# Nanobody substitutions at the surface of an LSM domain protein

The target is an LSM domain protein: MTYDEVKRFLHKKIIVTDIDGNRIKGIFTNTVSEYDTSSGKEEIELDAGKVFYGIPLDEIKDIIEIK

The starting binder is a nanobody (VHH): QVQLQESGGGLVAAGGSLRLSCAASGNTSNLKGMGWYRQAPGKERELVASIHKLYITAYADSVKGRFTISRDNAKNTVYLAMASLKPEDTAVYYCAANLESSNEFIPPPEEEYDYWGQGTQVTVSS

A model of the two together, with the target as the first chain:
């Protein structure tokens, strides 16, 4: 939910669980400041190969690292 | 029912920009997500971008960094800002929306979108 909570997962393959229970898998490639996002919120960026996700920090319930 | 109306398509030179709009009307309170798909002649329809729960976004690899999806909740309208357009971006662009779903994937599979617009042509000249 905060940058300090997520930063240890940078460059890791992860599963994000959002606040509604949806799961999003990808490589955590970057953080994006609130000034550079369409949401107006700080986000993380996930690379899932054919798809890239932008996920606001306040939409994240939990993160697990996977192989 | 929900109706989706696209606008903003047209002819543009390579390297140019366009902004597509998709206005949703009708019973929009149960929409879970909205997005853009495109279909070029002789190709399968593909995801371009989606916005889920207002702000979780997804982008196809081919458009990441060039296209930006956004939402104006007051107008029930989703936008696709397209920059650095290439001839391979030439396609009919479709707005799509899905109802509340138990599907755990974002975006959902294409077949789970409940509503589709009529499409707007984007043509990028070389």
């Amino acid at each position: 939910m905060t940058y300090d909570e997520v930063k240890r997962f940078l460059h890791k393959k992860i599963i994000v669980t959002d606040i509604d229970g949806n799961r999003i898998k990808g490589i955590f490639t970057n953080t994006v400041s609130e000034y550079d996002t369409s949401s107006g919120k700080e986000e993380i960026e996930l690379d899932a190969g054919k798809v890239f996700y932008g996920i606001p920090l306040d939409e994240i319930k939990d993160i697990i690292e996977i192989k | 029912q929900v109706q989706l109306q696209e606008s903003g398509g047209g002819l543009v030179a390579a390297g140019g920009s366009l902004r597509l709009s998709c206005a949703a009307s009708g019973n929009t309170s149960n929409l879970k997500g909205m997005g853009w798909y495109r279909q070029a002649p002789g190709k399968e329809r593909e995801l371009v971008a989606s916005i889920h729960k207002l702000y979780i976004t997804a982008y196809a690899d081919s458009v990441k960094g060039r296209f930006t999806i956004s939402r104006d909740n007051a107008k029930n309208t989703v936008y696709l800002a397209m920059a650095s357009l290439k001839p391979e971006d030439t396609a009919v662009y479709y707005c799509a929306a899905n109802l509340e779903s138990s599907n755990e994937f974002i975006p959902p599979p294409e077949e789970e979108y409940d509503y589709w617009g009529q499409g707007t042509q984007v043509t990028v000249s070389s």

Numbering runs sequentially along each chain, without an antibody scheme. Every structure and outcome here is a model's prediction, not a laboratory measurement.

The site consists mostly of target strands, around D18 to I24 and V51 to P56. Binder T57 and Y59, in CDR2, pair backbone to backbone with target G54 and F52, and framework D61 does likewise with target K50. CDR3 reaches target N22, R23, I24 and Y53. Each candidate is made from and compared with the running best, initially the starting design.

## Candidate 1: K32Y, I56P, T57F

Binder K32, in CDR1, grazes target N22. Binder I56 packs against target D18, I24 and I55, and binder T57 hydrogen-bonds to target G54. Carrying these substitutions, the binder is predicted to interact far more weakly than the running best. No reliable pose emerges. Proline may distort the backbone pairing, but its effect is not isolated.

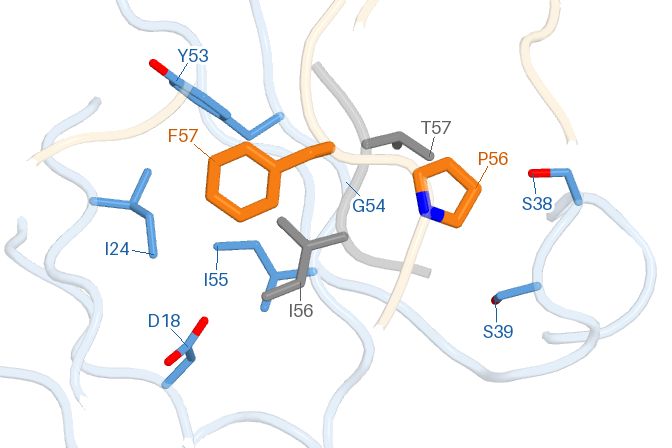
T57F and I56P, with old side chains gray, new ones orange, and target residues including I24, G54 and I55 blue. Only one of the repeated predictions is pictured each time, with dashes for its possible hydrogen bonds; the discussion ignores those that don't recur across predictions.

## Candidate 2: I56L

Here only binder I56 changes, in its place against target D18, I24 and I55. I56L is modelled as a strongly affinity-reducing change. The binder can no longer be placed with confidence. Leucine keeps the size and hydrophobicity but moves the branch point, so shape probably matters here.

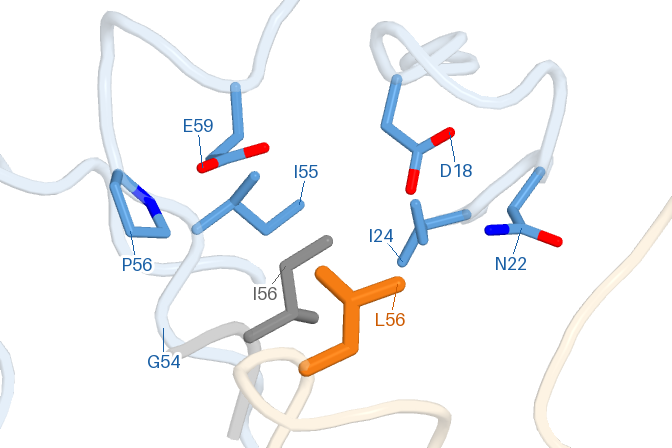
I56L beside target D18, I24 and I55.

## Candidate 3: I56E

The same binder isoleucine, resting on target D18, I24 and I55, becomes glutamate. Predicted binding with I56E worsens sharply. The pose is uncertain, but a negative charge plausibly suits neither the hydrophobic isoleucines nor the aspartate.

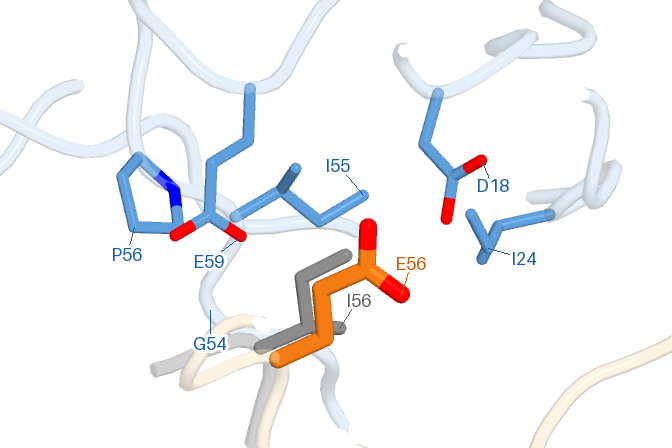
I56E with target D18, I24, I55 and E59.

## Candidate 4: I106M

Binder I106, in CDR3, lies against target N22 and I24, and its backbone hydrogen-bonds to target Y53. Swap in I106M and the binder is expected to bind much like the running best, which stays in place. Methionine keeps these contacts except with target I24, while binder F105 gains packing with target I15. Loss and gain may offset each other.

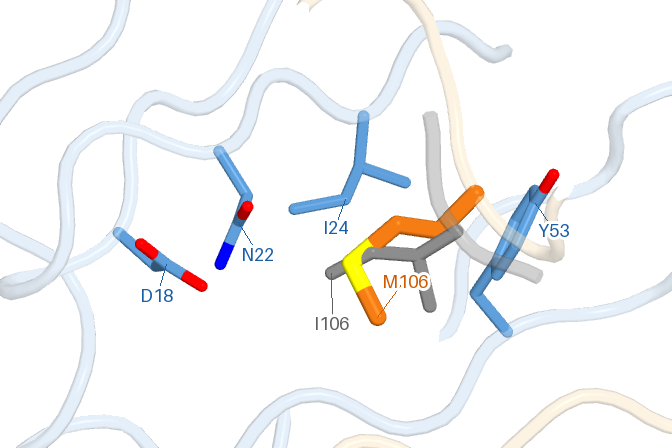
I106M near target N22, I24 and Y53.

## Candidate 5: K53T, I56L, T57V

In CDR2, K53 forms a salt bridge with target D20, I56 contacts target D18, I24 and I55, and binder T57 bonds to target G54. After these substitutions, the binder shows a large computed loss in affinity. No dependable pose is found. I56L is comparably damaging alone and could account for the result.

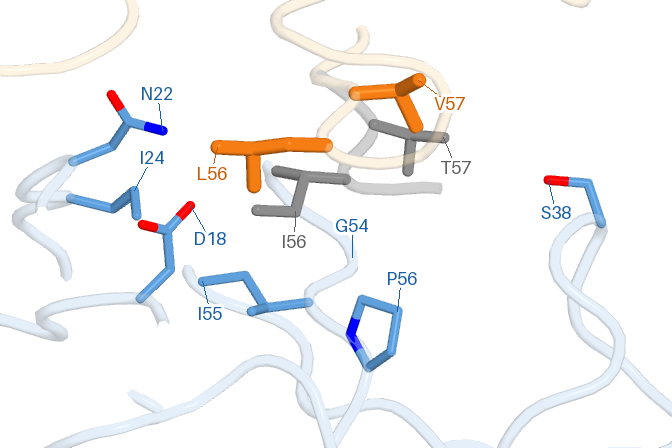
I56L and T57V near target I24, G54 and I55.

## Candidate 6: K53M, I106Y

Binder K53 pairs with target D20, and binder I106 meets target N22, I24 and Y53. Carrying K53M and I106Y, the binder forms a predicted interaction that roughly matches the running best, and neither is kept. The salt bridge disappears, as does a hydrogen bond from binder T57 to target G54. Binder K32 now pairs with target D20, however, and binder Y106 bonds through its backbone to target R23 and Y53, which may compensate.

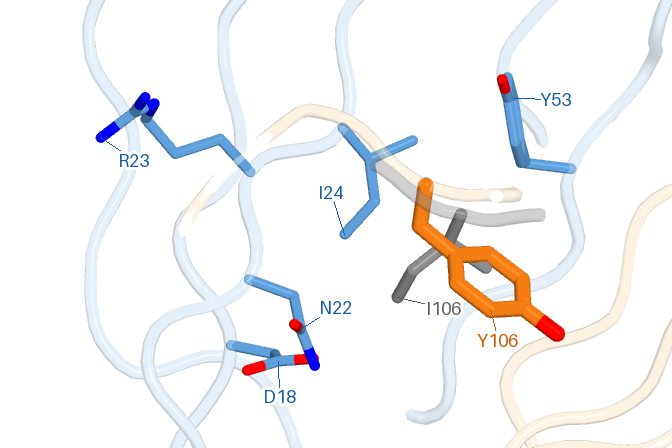
I106Y with target N22, R23, I24 and Y53.

## Candidate 7: I56V, I106S, P107T

Binder I56 and I106 both touch target I24, and binder P107 rests on target Y53. This variant is predicted to reduce affinity greatly. It yields no trustworthy pose. Trimming nonpolar contacts in both loops may be responsible, though no single substitution can be blamed.

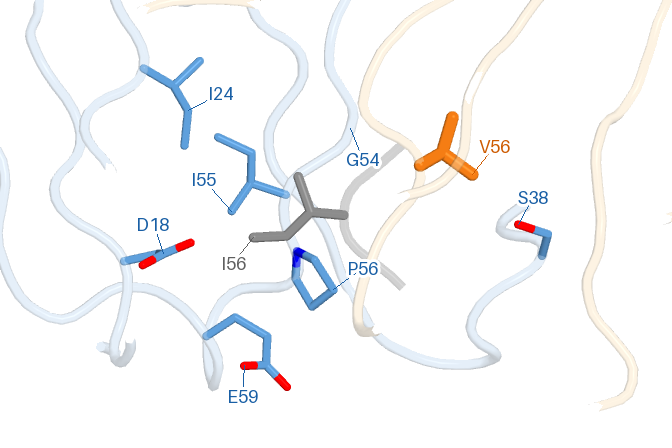
I56V beside target D18, I24 and I55.

## Candidate 8: Y59P

Binder Y59 pairs its backbone with that of target F52. Modelled binding with Y59P worsens greatly. The model cannot settle on a pose. Proline lacks an amide hydrogen and restricts the backbone, so it probably disrupts this strand-like pairing.

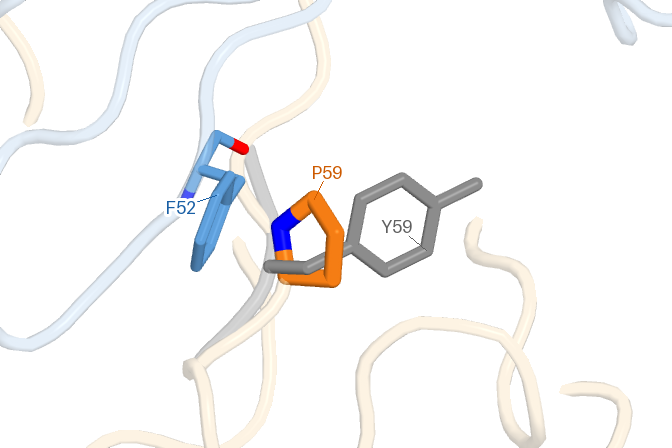
Y59P opposite target F52.

## Candidate 9: T57N, Y59V

Binder T57 and Y59 bond to the backbone of target G54 and F52. Swap in T57N and Y59V and predicted binding ends up about level with the running best, still the starting design. Both pairings survive and binder N57 adds packing against target G54, while binder E104 loses its backbone bond to target R23. Backbone geometry seems to matter more here than side-chain identity.

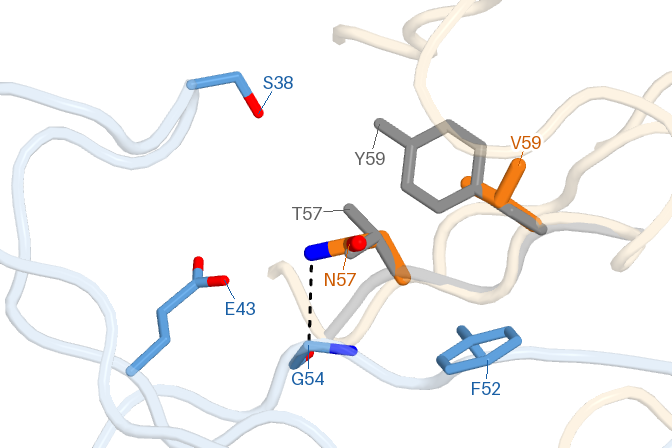
T57N and Y59V along target F52 and G54.

## Candidate 10: Y55R, N103G

Binder Y55, in CDR2, lightly brushes target S39, K41, E43, G54 and P56, and binder N103, in CDR3, grazes target N22. After Y55R and N103G, the binder shows a predicted loss in affinity. The arginine contacts target P56 and forms a salt bridge with target E59, while the glycine holds no lasting contact. Desolvating the charges or loosening CDR3 may cost more than the bridge returns.

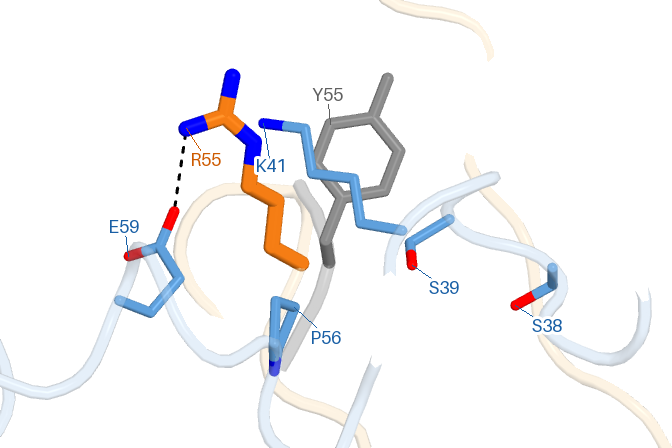
Y55R near target S39, P56 and E59.

## Candidate 11: E104R

Binder E104, in CDR3, holds target R23 by a salt bridge and a backbone hydrogen bond. Carrying E104R, the binder forms a weaker modelled interaction than the running best. Arginine only skims target D20, N22 and R23, although binder Y55 gains contact with target E59. Replacing an attractive charge pair with a repulsive one is the likely cause.

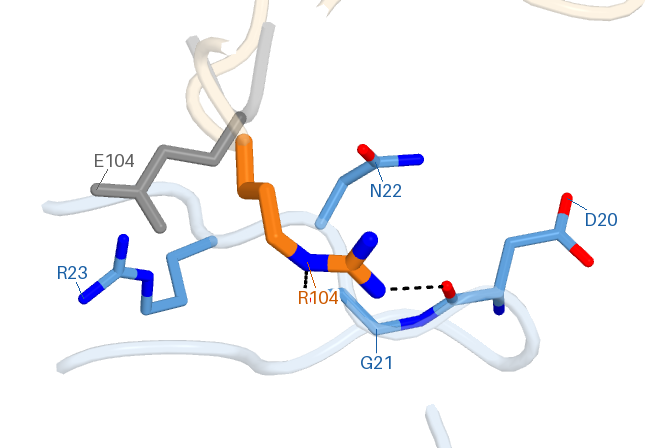
E104R facing target D20, N22 and R23.

## Candidate 12: K32R, P107K

Binder K32 just reaches target N22, and binder P107 sits against target Y53. The variant is computed to be affinity-reducing. Its pose is too uncertain for contacts to explain this, though losing proline's ring against the tyrosine may contribute.

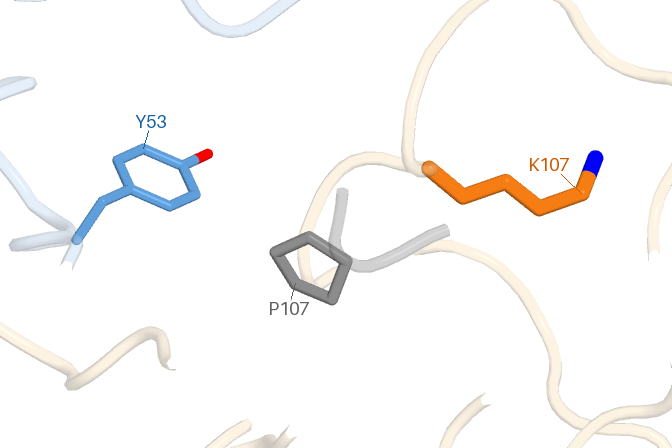
P107K beside target Y53, with the variant laid onto the earlier design's pose.

## Candidate 13: L54T, E104P

Binder L54, in CDR2, has no stable target contact, and binder E104 is bonded to target R23. Predicted binding with L54T and E104P improves greatly, and this becomes the running best.

Binder T54 meets target E59, binder P104 meets target N22, and binder F105 now packs against target D18, N22 and I24. Binder I56 gives up target D18, and binder I106 gives up target I24 and Y53. Proline may reshape CDR3 to present the phenylalanine, but neither substitution is tested alone.

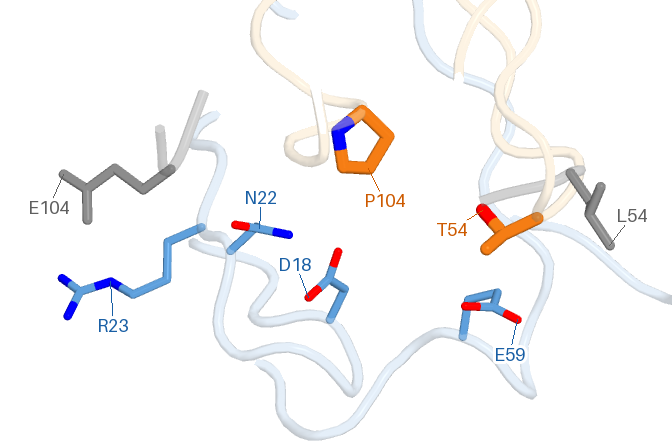
L54T and E104P with target D18, N22, R23 and E59.

## Candidate 14: K32F, I106L

In the new running best, neither binder K32 nor I106 contacts the target steadily. Swap in K32F and I106L and the result is a far weaker predicted binder. Both new residues touch target N22, and CDR3 gains backbone bonds to target R23 and Y53, but packing elsewhere with target S39, K50 and E59 is lost. The added contacts may pull the binder into a poorer overall fit.

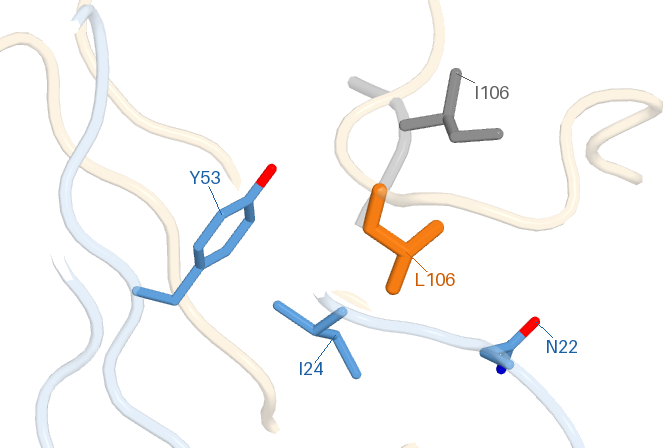
I106L near target N22, I24 and Y53.

## Candidate 15: E100S, P107D

In CDR3, E100 has no steady partner on the target, and P107 now only grazes target Y53. After E100S and P107D, the binder is expected to lose affinity. Binder S100 remains unengaged and D107 packs against target Y53. Among other shifts, binder F105 loses target D18 and binder N103 loses target N22, suggesting that the loop sits less well.

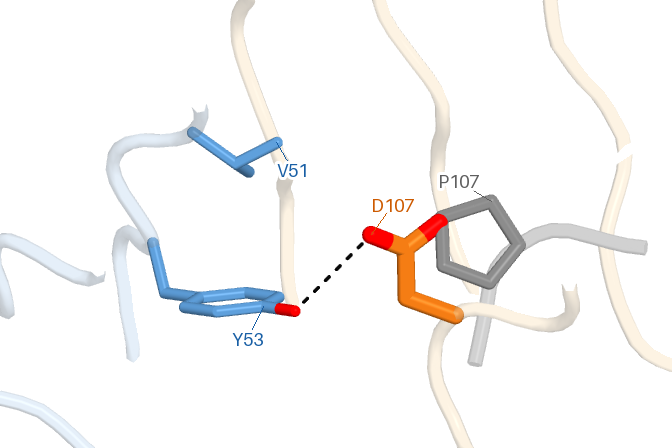
P107D beside target V51 and Y53.

## Candidate 16: P109G

Binder P109, further along CDR3, makes no persistent target contact. Carrying P109G, the binder forms a stronger predicted interaction and becomes the running best. Glycine makes no persistent contact either, so the contacts do not explain the gain. A freer backbone might let the loop settle with less strain.

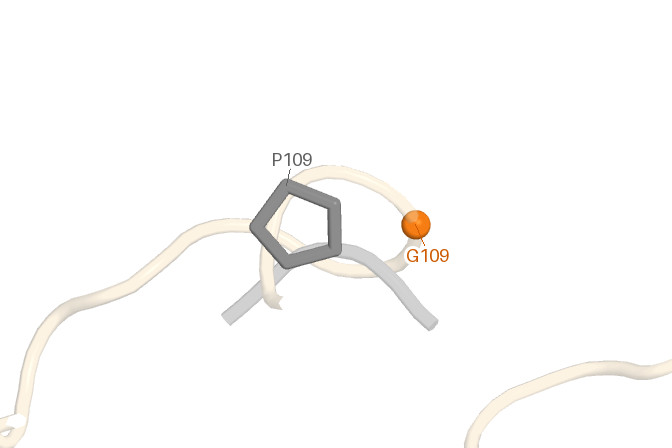
P109G, with the old binder laid onto the new pose and no target residue close enough to draw.

## Candidate 17: F105W, I106L

Binder F105 now nestles among target D18, N22, R23, I24, Y53 and I55, with a backbone bond to target Y53, which binder I106 only brushes. This variant is modelled as strongly affinity-reducing. Tryptophan loses target R23 and the backbone bond, while leucine stays peripheral. The larger ring may fit poorly, though I106L, also present in candidate 14, could contribute.

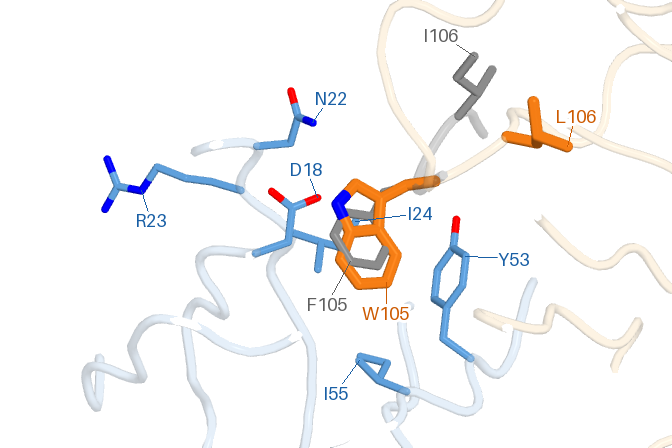
F105W and I106L among target D18, N22, R23, I24, Y53 and I55.

## Candidate 18: I56V, T57S, A58I

Binder I56 now contacts target I55 and E59, binder T57 bonds to target G54, and binder A58 touches target Y53. Computed binding with these substitutions improves, and all are carried forward. Valine makes only glancing contacts, serine keeps the backbone pairing, and isoleucine spans target V51 and Y53. That wider hydrophobic contact plausibly helps, although it is not isolated.

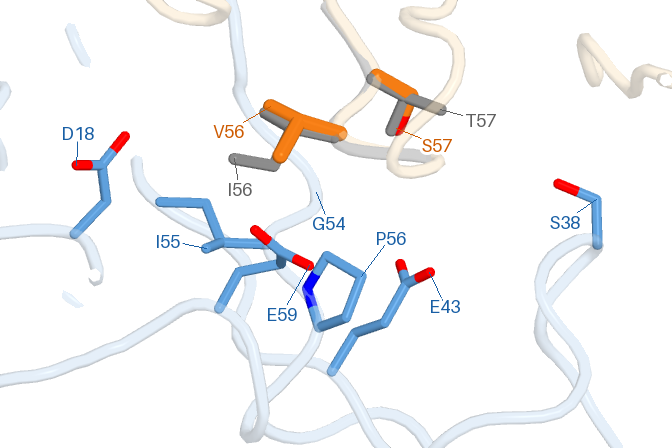
I56V and T57S near target G54, I55, P56 and E59.

## Candidate 19: S57T, I58A, F105W

Binder S57 pairs with target G54, binder I58 covers target V51 and Y53, and binder F105 fills the patch around target I24. Swap in these substitutions and the binder ends up far weaker in the prediction, so none is kept.

Threonine regains a hydrogen bond to target G54, but alanine loses target V51. Tryptophan reaches target V16 and hydrogen-bonds to target D18, giving up packing with target N22, R23 and Y53. Both candidates containing F105W fare badly, which suggests the ring is too large without proving it.

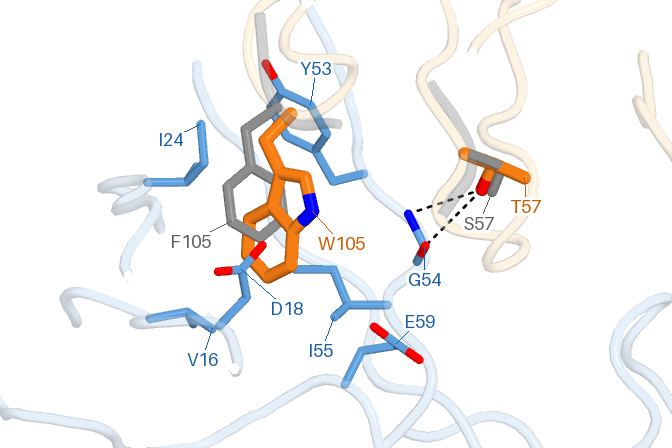
F105W and S57T with target V16, D18, I24, Y53 and G54.

## The best design and what the target favors

The best design is candidate 18, predicted to bind far better than the start, with a confidently modelled interface. It carries L54T, I56V, T57S, A58I, E104P and P109G.

Its sequence is: QVQLQESGGGLVAAGGSLRLSCAASGNTSNLKGMGWYRQAPGKERELVASIHKTYVSIYADSVKGRFTISRDNAKNTVYLAMASLKPEDTAVYYCAANLESSNPFIPPGEEEYDYWGQGTQVTVSS

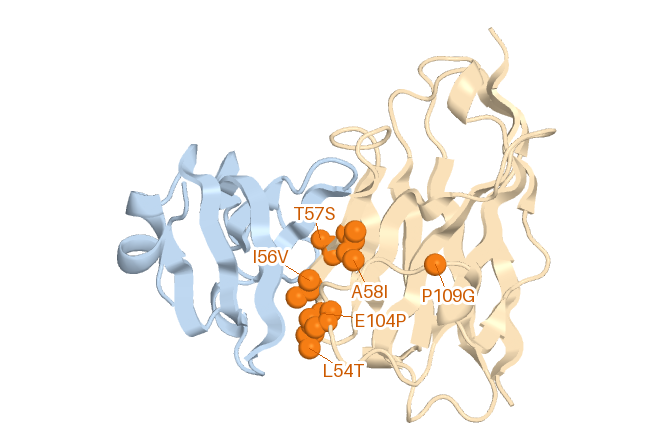
The whole final complex, with the target pale blue, the binder pale orange, and side chains that differ from the start as orange spheres.

The predictions favor a binder that lays its backbone along the target's strand, with binder positions 57, 59 and 61 paired to target G54, F52 and K50. Threonine, asparagine or serine can serve at 57, and tyrosine or valine at 59. Binder K64 adds a salt bridge to target E45, and binder I69 a backbone bond to target S38, although neither is varied.

For side-chain packing, they favor phenylalanine at binder 105, covering the patch around target I24, Y53 and I55, and a branched hydrophobic residue at binder 58, over target V51 and Y53. Small, polar threonine at binder 54 meets target E59. Proline at 104 and glycine at 109 may help by shaping CDR3. Of the retained substitutions, only P109G is tested alone.

The predictions disfavor proline at binder 59, arginine at 104 and, less certainly, tryptophan at 105 or a charged residue at 107. At binder 56, leucine and glutamate fare badly in the starting design, while valine appears in both a losing and a winning combination, so a beta-branched residue seems safest, depending on its neighbors. Throughout, a well-seated loop appears to count for more than an extra salt bridge or hydrogen bond.